The starting design was a nanobody directed against ribosomal silencing factor RsfS. All structures and binding outcomes described here were estimated by computation, and none was measured.

Target sequence: MAAFDESIQMARTAALAADEMKGEDIVAFDVSEPLGLTDIFLIATGSSPRHVLSIAEEVEKQLYLKHGLNPREREGLEEGQWVLLDFGDIVVHIMDQDSRDFYDLERLWKDCPRTDLQLPEHPAEDAEGDGDSESDADEFEDAEGDGADDAEFEDAE

Starting nanobody sequence: QVQLQESGGGLVQAGGSLRLSCAASGTLSPDYAEGWYRQAPGKEREFVATIDSEGSTKYADSVKGRFTISRDNAKNTVYLQMNSLKPEDTAVYYCAVADLGEYPKPYWGQGTQVTVSS

A model of the two together, with the target as the first chain:
């Protein structure tokens, strides 16, 4: 049995939030078969307790804004070493590096399928300036647009 | 749900010993890890020692040879024996438990103060 598509989309929203806050080692596991209550566990790493808390805040915000979800349980927010945000179908773990290494949660789910998070690539080594991407090839569409006039204008009041 | 209660802290002269205890109440899965962390004023919390469910231990370099972590399964209690204490060991010591069962979850105690006078 695999995680539902909705849970995958929630995990992708959370992972993108963590990535935009510069979280590292962002991975997710399909745990729907062994647990039956939760579909996906997501793990991300922050570089300091404050960074962990900042990632957690953004994850919670984006899941609310895009999916209408609030966590039903929060743990670890005072310490910022291992934060747990439980949204039901997905659970998000945000850990500092020491906690990530010590508890090694990934070993618990090594036999579970990984969830494809579709995170953007980060070209840390290929960012040697904006190499002029000479892809400004001019392709003109010589179309006279027959404008559909279905444009709807807001009345300005 | 797990609650942790530390005890055994206090004031001790350099070179002395203390034994910290951490009693866990509530339900833990059979797969767990237990440990001690400490936090001195103005510093971040740091790792001290851990013991996993199989009895394997790990120590911070700063305490190796002086501190020993152990567990009494009958009492559901973890101990930290601290010998040859130094003023640098002054901190609040926190017990930590990681439930590593089907729903991994951290638990922290409220901390116990250890003060080592020179």
């Amino acid at each position: 049995m695999a995680a539902f598509d909705e849970s995958i989309q929630m995990a992708r929203t959370a992972a993108l939030a963590a990535d935009e806050m510069k979280g590292e080692d962002i991975v997710a596991f399909d745990v729907s078969e062994p647990l039956g209550l939760t579909d996906i566990f997501l793990i991300a790493t922050g570089s300091s307790p404050r960074h962990v808390l900042s990632i957690a805040e953004e994850v919670e915000k984006q899941l609310y804004l895009k999916h209408g979800l609030n966590p039903r349980e929060r743990e670890g927010l005072e310490e910022g070493q291992w934060v747990l945000l439980d949204f039901g179908d997905i659970v998000v773990h945000i850990m500092d590096q020491d906690s990530r290494d010590f508890y090694d949660l990934e070993r618990l789910w090594k036999d579970c399928p990984r969830t494809d998070l579709q995170l953007p690539e980060h070209p840390a080594e290929d960012a040697e300036g904006d190499g002029d991407s000479e892809s400004d090839a001019d392709e003109f569409e010589d179309a006279e647009g027959d404008g559909a006039d279905d444009a709807e204008f807001e009345d300005a009041e | 749900q797990v609650q942790l209660q530390e005890s055994g802290g206090g004031l001790v002269q350099a070179g002395g010993s203390l034994r910290l205890s951490c009693a866990a109440s509530g339900t833990l899965s059979p797969d767990y890890a237990e440990g001690w962390y400490r936090q001195a004023p103005g510093k971040e919390r740091e790792f001290v020692a851990t013991i996993d469910s199989e009895g394997s231990t790990k120590y911070a370099d700063s305490v190796k040879g002086r501190f020993t972590i152990s567990r009494d399964n009958a009492k559901n209690t973890v101990y930290l024996q601290m010998n040859s204490l130094k003023p640098e060991d002054t901190a609040v010591y926190y017990c930590a438990v990681a439930d590593l069962g089907e729903y991994p979850k951290p638990y922290w105690g409220q901390g116990t103060q250890v003060t080592v006078s020179s």

Residues are numbered sequentially along each chain, without an antibody numbering scheme. The nanobody laid its CDR3 across the target's β-strands and neighbouring helical residues. Binder Y103 hydrogen-bonded to target D86, binder P104 sat among target F41, W82, L105 and W109, and binder K105 paired with target E73 and E75. Binder A33 and T50 met target F102, while framework residues R45 and W108 rested on the target loop carrying E79 and Q81. Each round altered the best design so far, termed the incumbent.

## Round 1: E102Q and Y103N

Together, E102Q and Y103N were expected to weaken binding greatly. Binder E102 had lain against target L35, and binder Y103 had covered target L84, D86 and V91. The variant had no reliable docked structure. Asparagine is too short to replace a tyrosine ring and its hydroxyl, a plausible cause, but the substitutions were not separated.

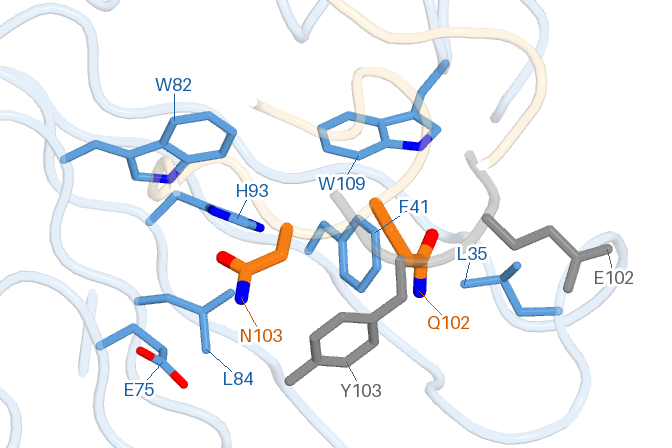
Y103N and E102Q overlaid on the earlier pose, with old side chains in gray, new ones in orange and target residues, including L35, F41 and L84, in blue. Here and below, any dashes link polar atoms that lie close in one sampled model; the text follows the consensus of the predictions, so the two can differ.

## Round 2: P104R

Bearing the P104R substitution, the binder was predicted to bind far less strongly. The proline had nestled among target F41, W82, L105 and W109, and with arginine no dependable pose emerged. A long, charged side chain probably suited this hydrophobic pocket poorly, and the loop also lost proline's backbone restraint.

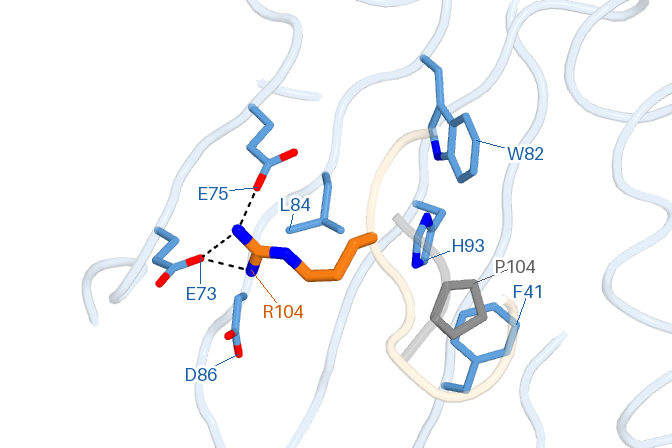
P104R near target F41, W82 and L84.

## Round 3: A33T and K105R

Under A33T and K105R, predicted binding was better, and the variant became the incumbent. Binder A33 had touched target F102 and Y103, whereas threonine made no consistent contact. R105 kept the lysine's salt bridges to target E73 and E75, though not its packing on E75 and L84.

The pose also shifted: binder P106 reached target E75, while binder R45, A98 and L100 lost packing on target Q81, W82 and L108, respectively. Arginine's broad guanidinium group may suit neighbouring carboxylates, but neither substitution could be credited alone.

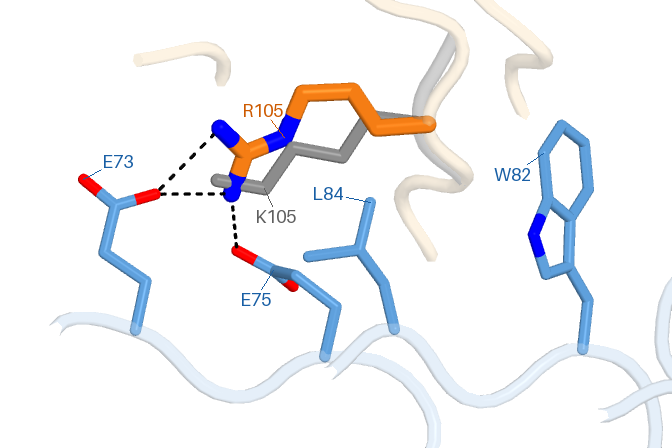
K105R beside target E73 and E75, with the old binder overlaid on the new pose.

## Round 4: Y103L

The Y103L change seemed to hurt predicted binding. In the incumbent, the binder's tyrosine lay against target F41 and V91 and hydrogen-bonded to D86. The leucine variant could not be placed with confidence. Leucine is hydrophobic but has neither ring nor hydroxyl, suggesting that nonpolar character alone was insufficient here.

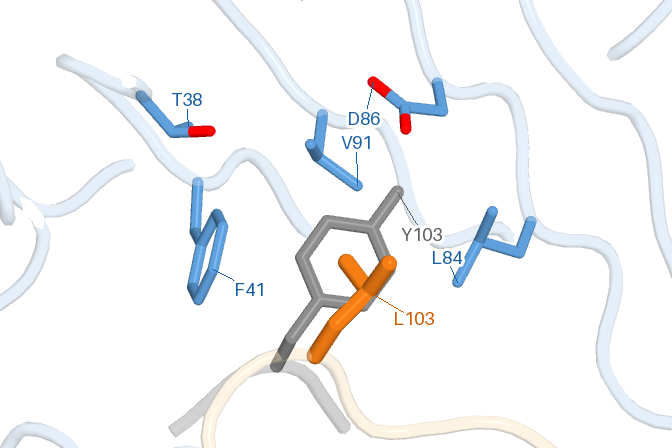
Y103L near target F41, D86 and V91.

## Round 5: E102L

E102L was expected to improve binding and was carried forward. The glutamate had only grazed target F41, and leucine brushed P34, L35, F41 and W109. Replacing a charge with a hydrocarbon side chain probably suited this nonpolar edge, although such light contacts explained the gain only partly.

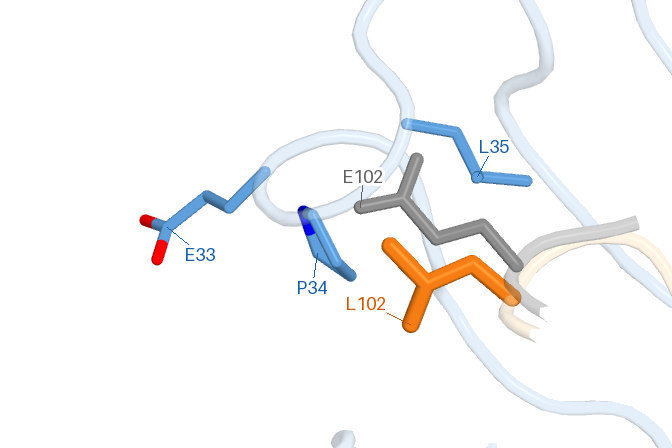
E102L beside target E33, P34 and L35.

## Round 6: D31Y and K58V

With D31Y and K58V, the binder was predicted to hold the target much less strongly. Binder D31, in CDR1, had formed a salt bridge with target R107, and K58, in CDR2, had leaned on target F102. No trustworthy pose remained. Tyrosine cannot supply the negative charge and valine lacks lysine's reach, so either loss could have mattered.

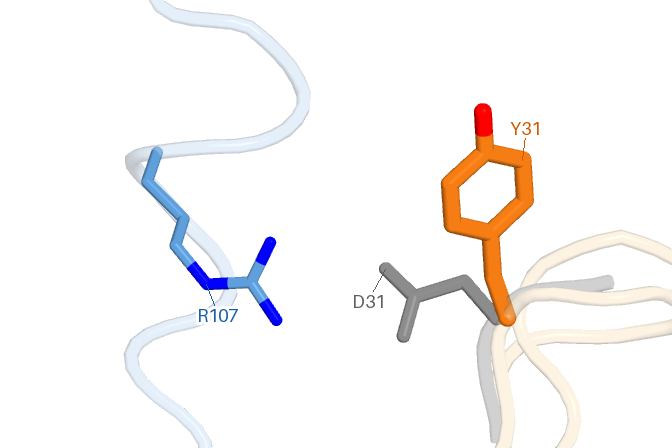
D31Y near target R107, with the variant overlaid on the earlier pose.

## Round 7: L102A

Under L102A, modelled binding was far worse, and the complex became uncertain. The leucine's faint contacts with target P34, L35, F41 and W109 did not account for so large a loss. Since glutamate had also supported a pose, side-chain length may have helped to cover this edge or shape the loop.

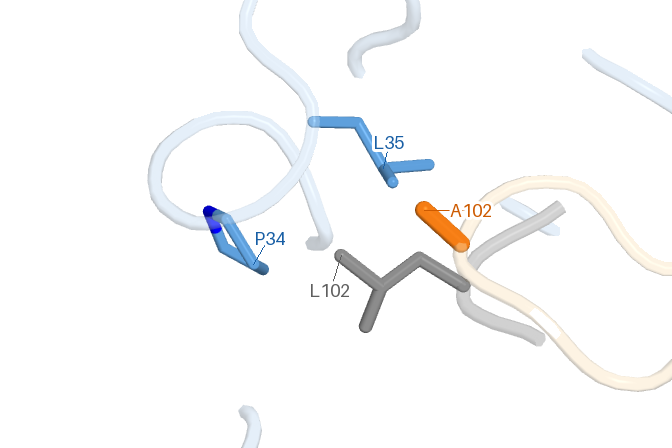
L102A beside target P34 and L35.

## Round 8: P106L

The P106L change seemed to do little to predicted binding, and the incumbent stood. Proline had contacted target E75 and W82, and leucine retained only W82. Elsewhere, binder T33 and Y37 gained packing on target Y103 and Q81, respectively, while binder Y103 lost target F41. These changes may have offset one another, and proline was evidently dispensable at this position.

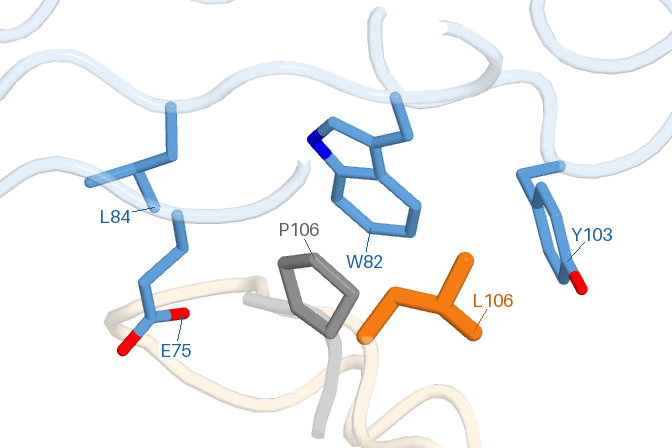
P106L among target E75, W82 and Y103.

## Round 9: Y103W

Y103W was expected to weaken binding sharply. The binder's tyrosine had joined packing on target F41 and V91 to a hydrogen bond with D86, but tryptophan yielded no credible pose. Its indole is bulkier and holds its hydrogen-bond donor elsewhere. Taken with the leucine result, this suggested a need for tyrosine's particular shape and hydroxyl.

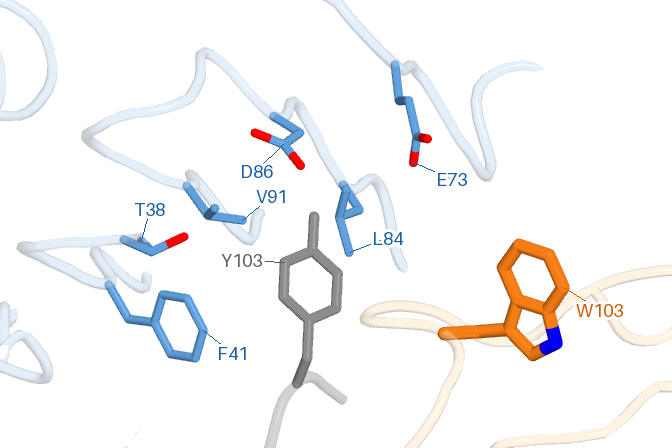
Y103W near target F41, D86 and V91, with the variant overlaid on the earlier pose.

## Round 10: L100E and P104Q

Carrying L100E and P104Q, the binder was predicted to bind much more weakly and had no well-defined pose. Binder L100 had rested on target Y103, and binder P104 had filled the pocket of target F41, W82, L105, L108 and W109. Both substitutions brought polar groups to largely nonpolar sites, where shedding water is costly. Their separate effects remained unknown.

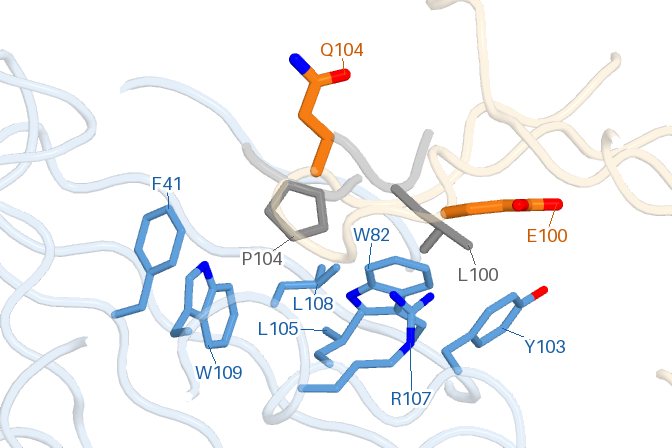
P104Q and L100E near target F41, W82, Y103 and W109, with the variant overlaid on the earlier pose.

## Round 11: R105N and P106M

Under R105N and P106M, computed binding was far worse, with no reliable placement on the target. Binder R105 had bridged target E73 and E75, and P106 had lain against E75 and W82. Because leucine had been tolerated at position 106, the short, neutral asparagine was the likelier cause, although this round could not establish that.

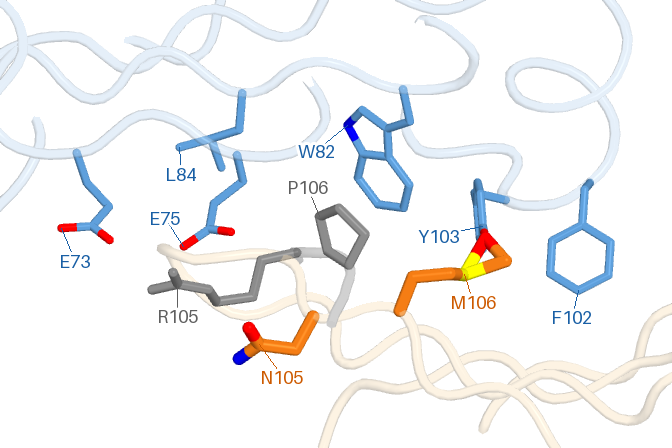
P106M and R105N near target E73, E75 and W82.

## Round 12: P106Q

The P106Q change seemed to help predicted binding, and the variant became the incumbent. Like leucine, glutamine kept the packing on target W82 and gave up E75, but its amide also hydrogen-bonded to target Y103. In the framework, binder R45 gained a salt bridge to target E78. These polar additions may explain why glutamine brought a gain where leucine had not.

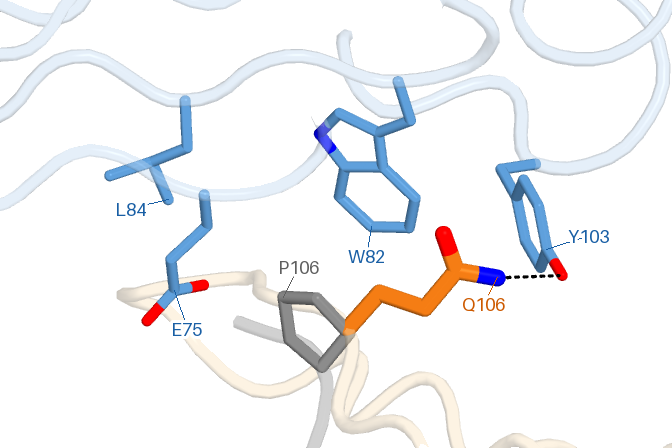
P106Q among target E75, W82 and Y103.

## Round 13: R105Y

R105Y was expected to weaken binding substantially. The tyrosine stayed well connected, hydrogen-bonding to target E73 and E75 and packing against them and L84, but the arginine's salt bridges were gone. Neutral contacts, however extensive, apparently could not replace a positive charge beside these acidic residues.

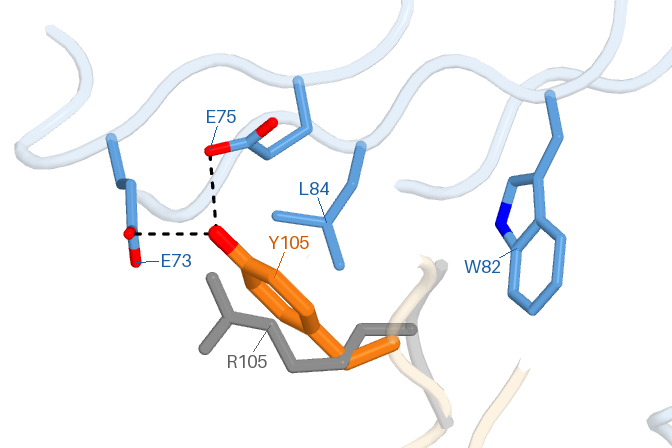
R105Y beside target E73, E75 and L84.

## Round 14: P104T and Q106W

Bearing P104T and Q106W, the binder was predicted to bind far less strongly, and its pose was unresolved. Threonine placed a hydroxyl where proline had occupied the target's hydrophobic pocket. Tryptophan put a bulky ring where glutamine had touched target W82 and hydrogen-bonded to target Y103. Either could have been responsible, though the loss resembled the earlier ones involving binder P104.

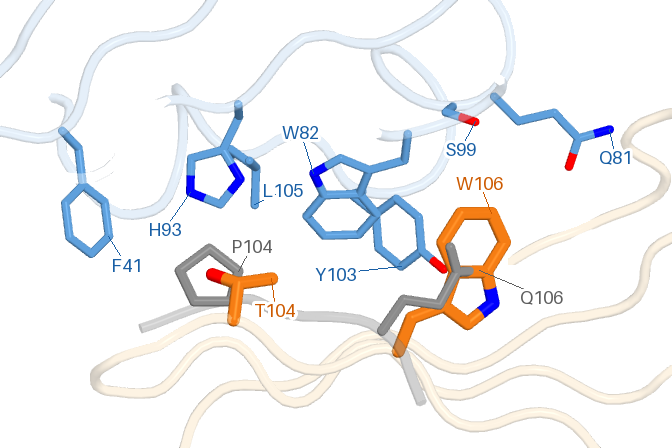
P104T and Q106W near target F41, W82, Y103 and L105.

## Round 15: R105Q

Under R105Q, predicted binding was much worse. Glutamine offered only a hydrogen bond to target E75 in place of the salt bridges to E73 and E75. Binder L102 gained packing on target L35 but lost its backbone hydrogen bond to target W109, and binder R45 lost its salt bridge to target E78. As with tyrosine, the missing positive charge was the likely cause.

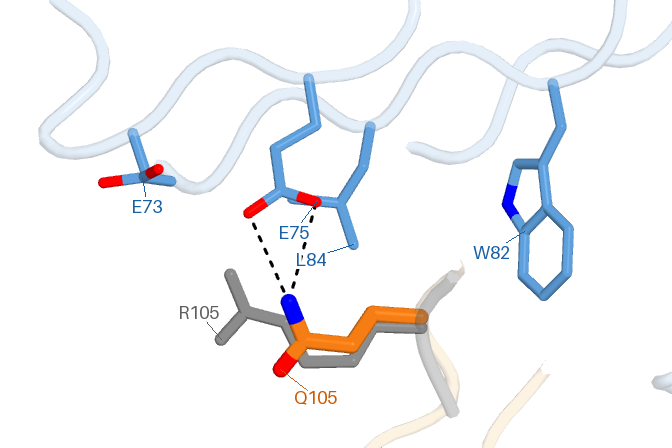
R105Q beside target E73 and E75.

## The final design and the target's preferences

The best design overall was the incumbent from round 12, carrying A33T, E102L, K105R and P106Q. It was predicted to bind far better than the starting nanobody, with a confidently modelled interface.

Final nanobody sequence: QVQLQESGGGLVQAGGSLRLSCAASGTLSPDYTEGWYRQAPGKEREFVATIDSEGSTKYADSVKGRFTISRDNAKNTVYLQMNSLKPEDTAVYYCAVADLGLYPRQYWGQGTQVTVSS

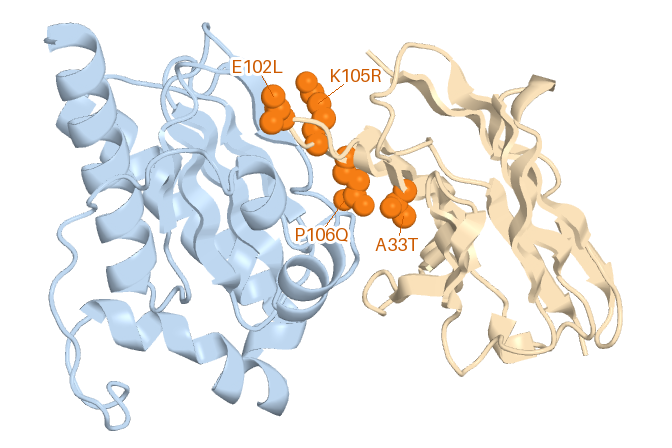
The final complex, with the target in pale blue, the binder in pale orange and side chains that differ from the start as orange spheres.

The predictions favored an interface centred on binder positions 103 to 105. They called for tyrosine at 103, lying on target F41 and V91 and reaching D86; proline at 104, in the hydrophobic pocket around target W82 and W109; and a positive charge at 105, facing target E73 and E75. Arginine supplied that charge in the best design, although its advantage over lysine was never isolated.

On either side, the predictions favored leucine at binder position 102, along the target's nonpolar edge, and glutamine at 106, able to touch target W82 while hydrogen-bonding to target Y103. Binder D31, K58 and L100 appeared worth retaining, with less certainty because they were changed only in paired substitutions. The changes to avoid, by these predictions, were shortening position 102 to alanine, exchanging the tyrosine at 103 even for another hydrophobic residue, putting a polar or charged side chain at 104, and neutralizing position 105.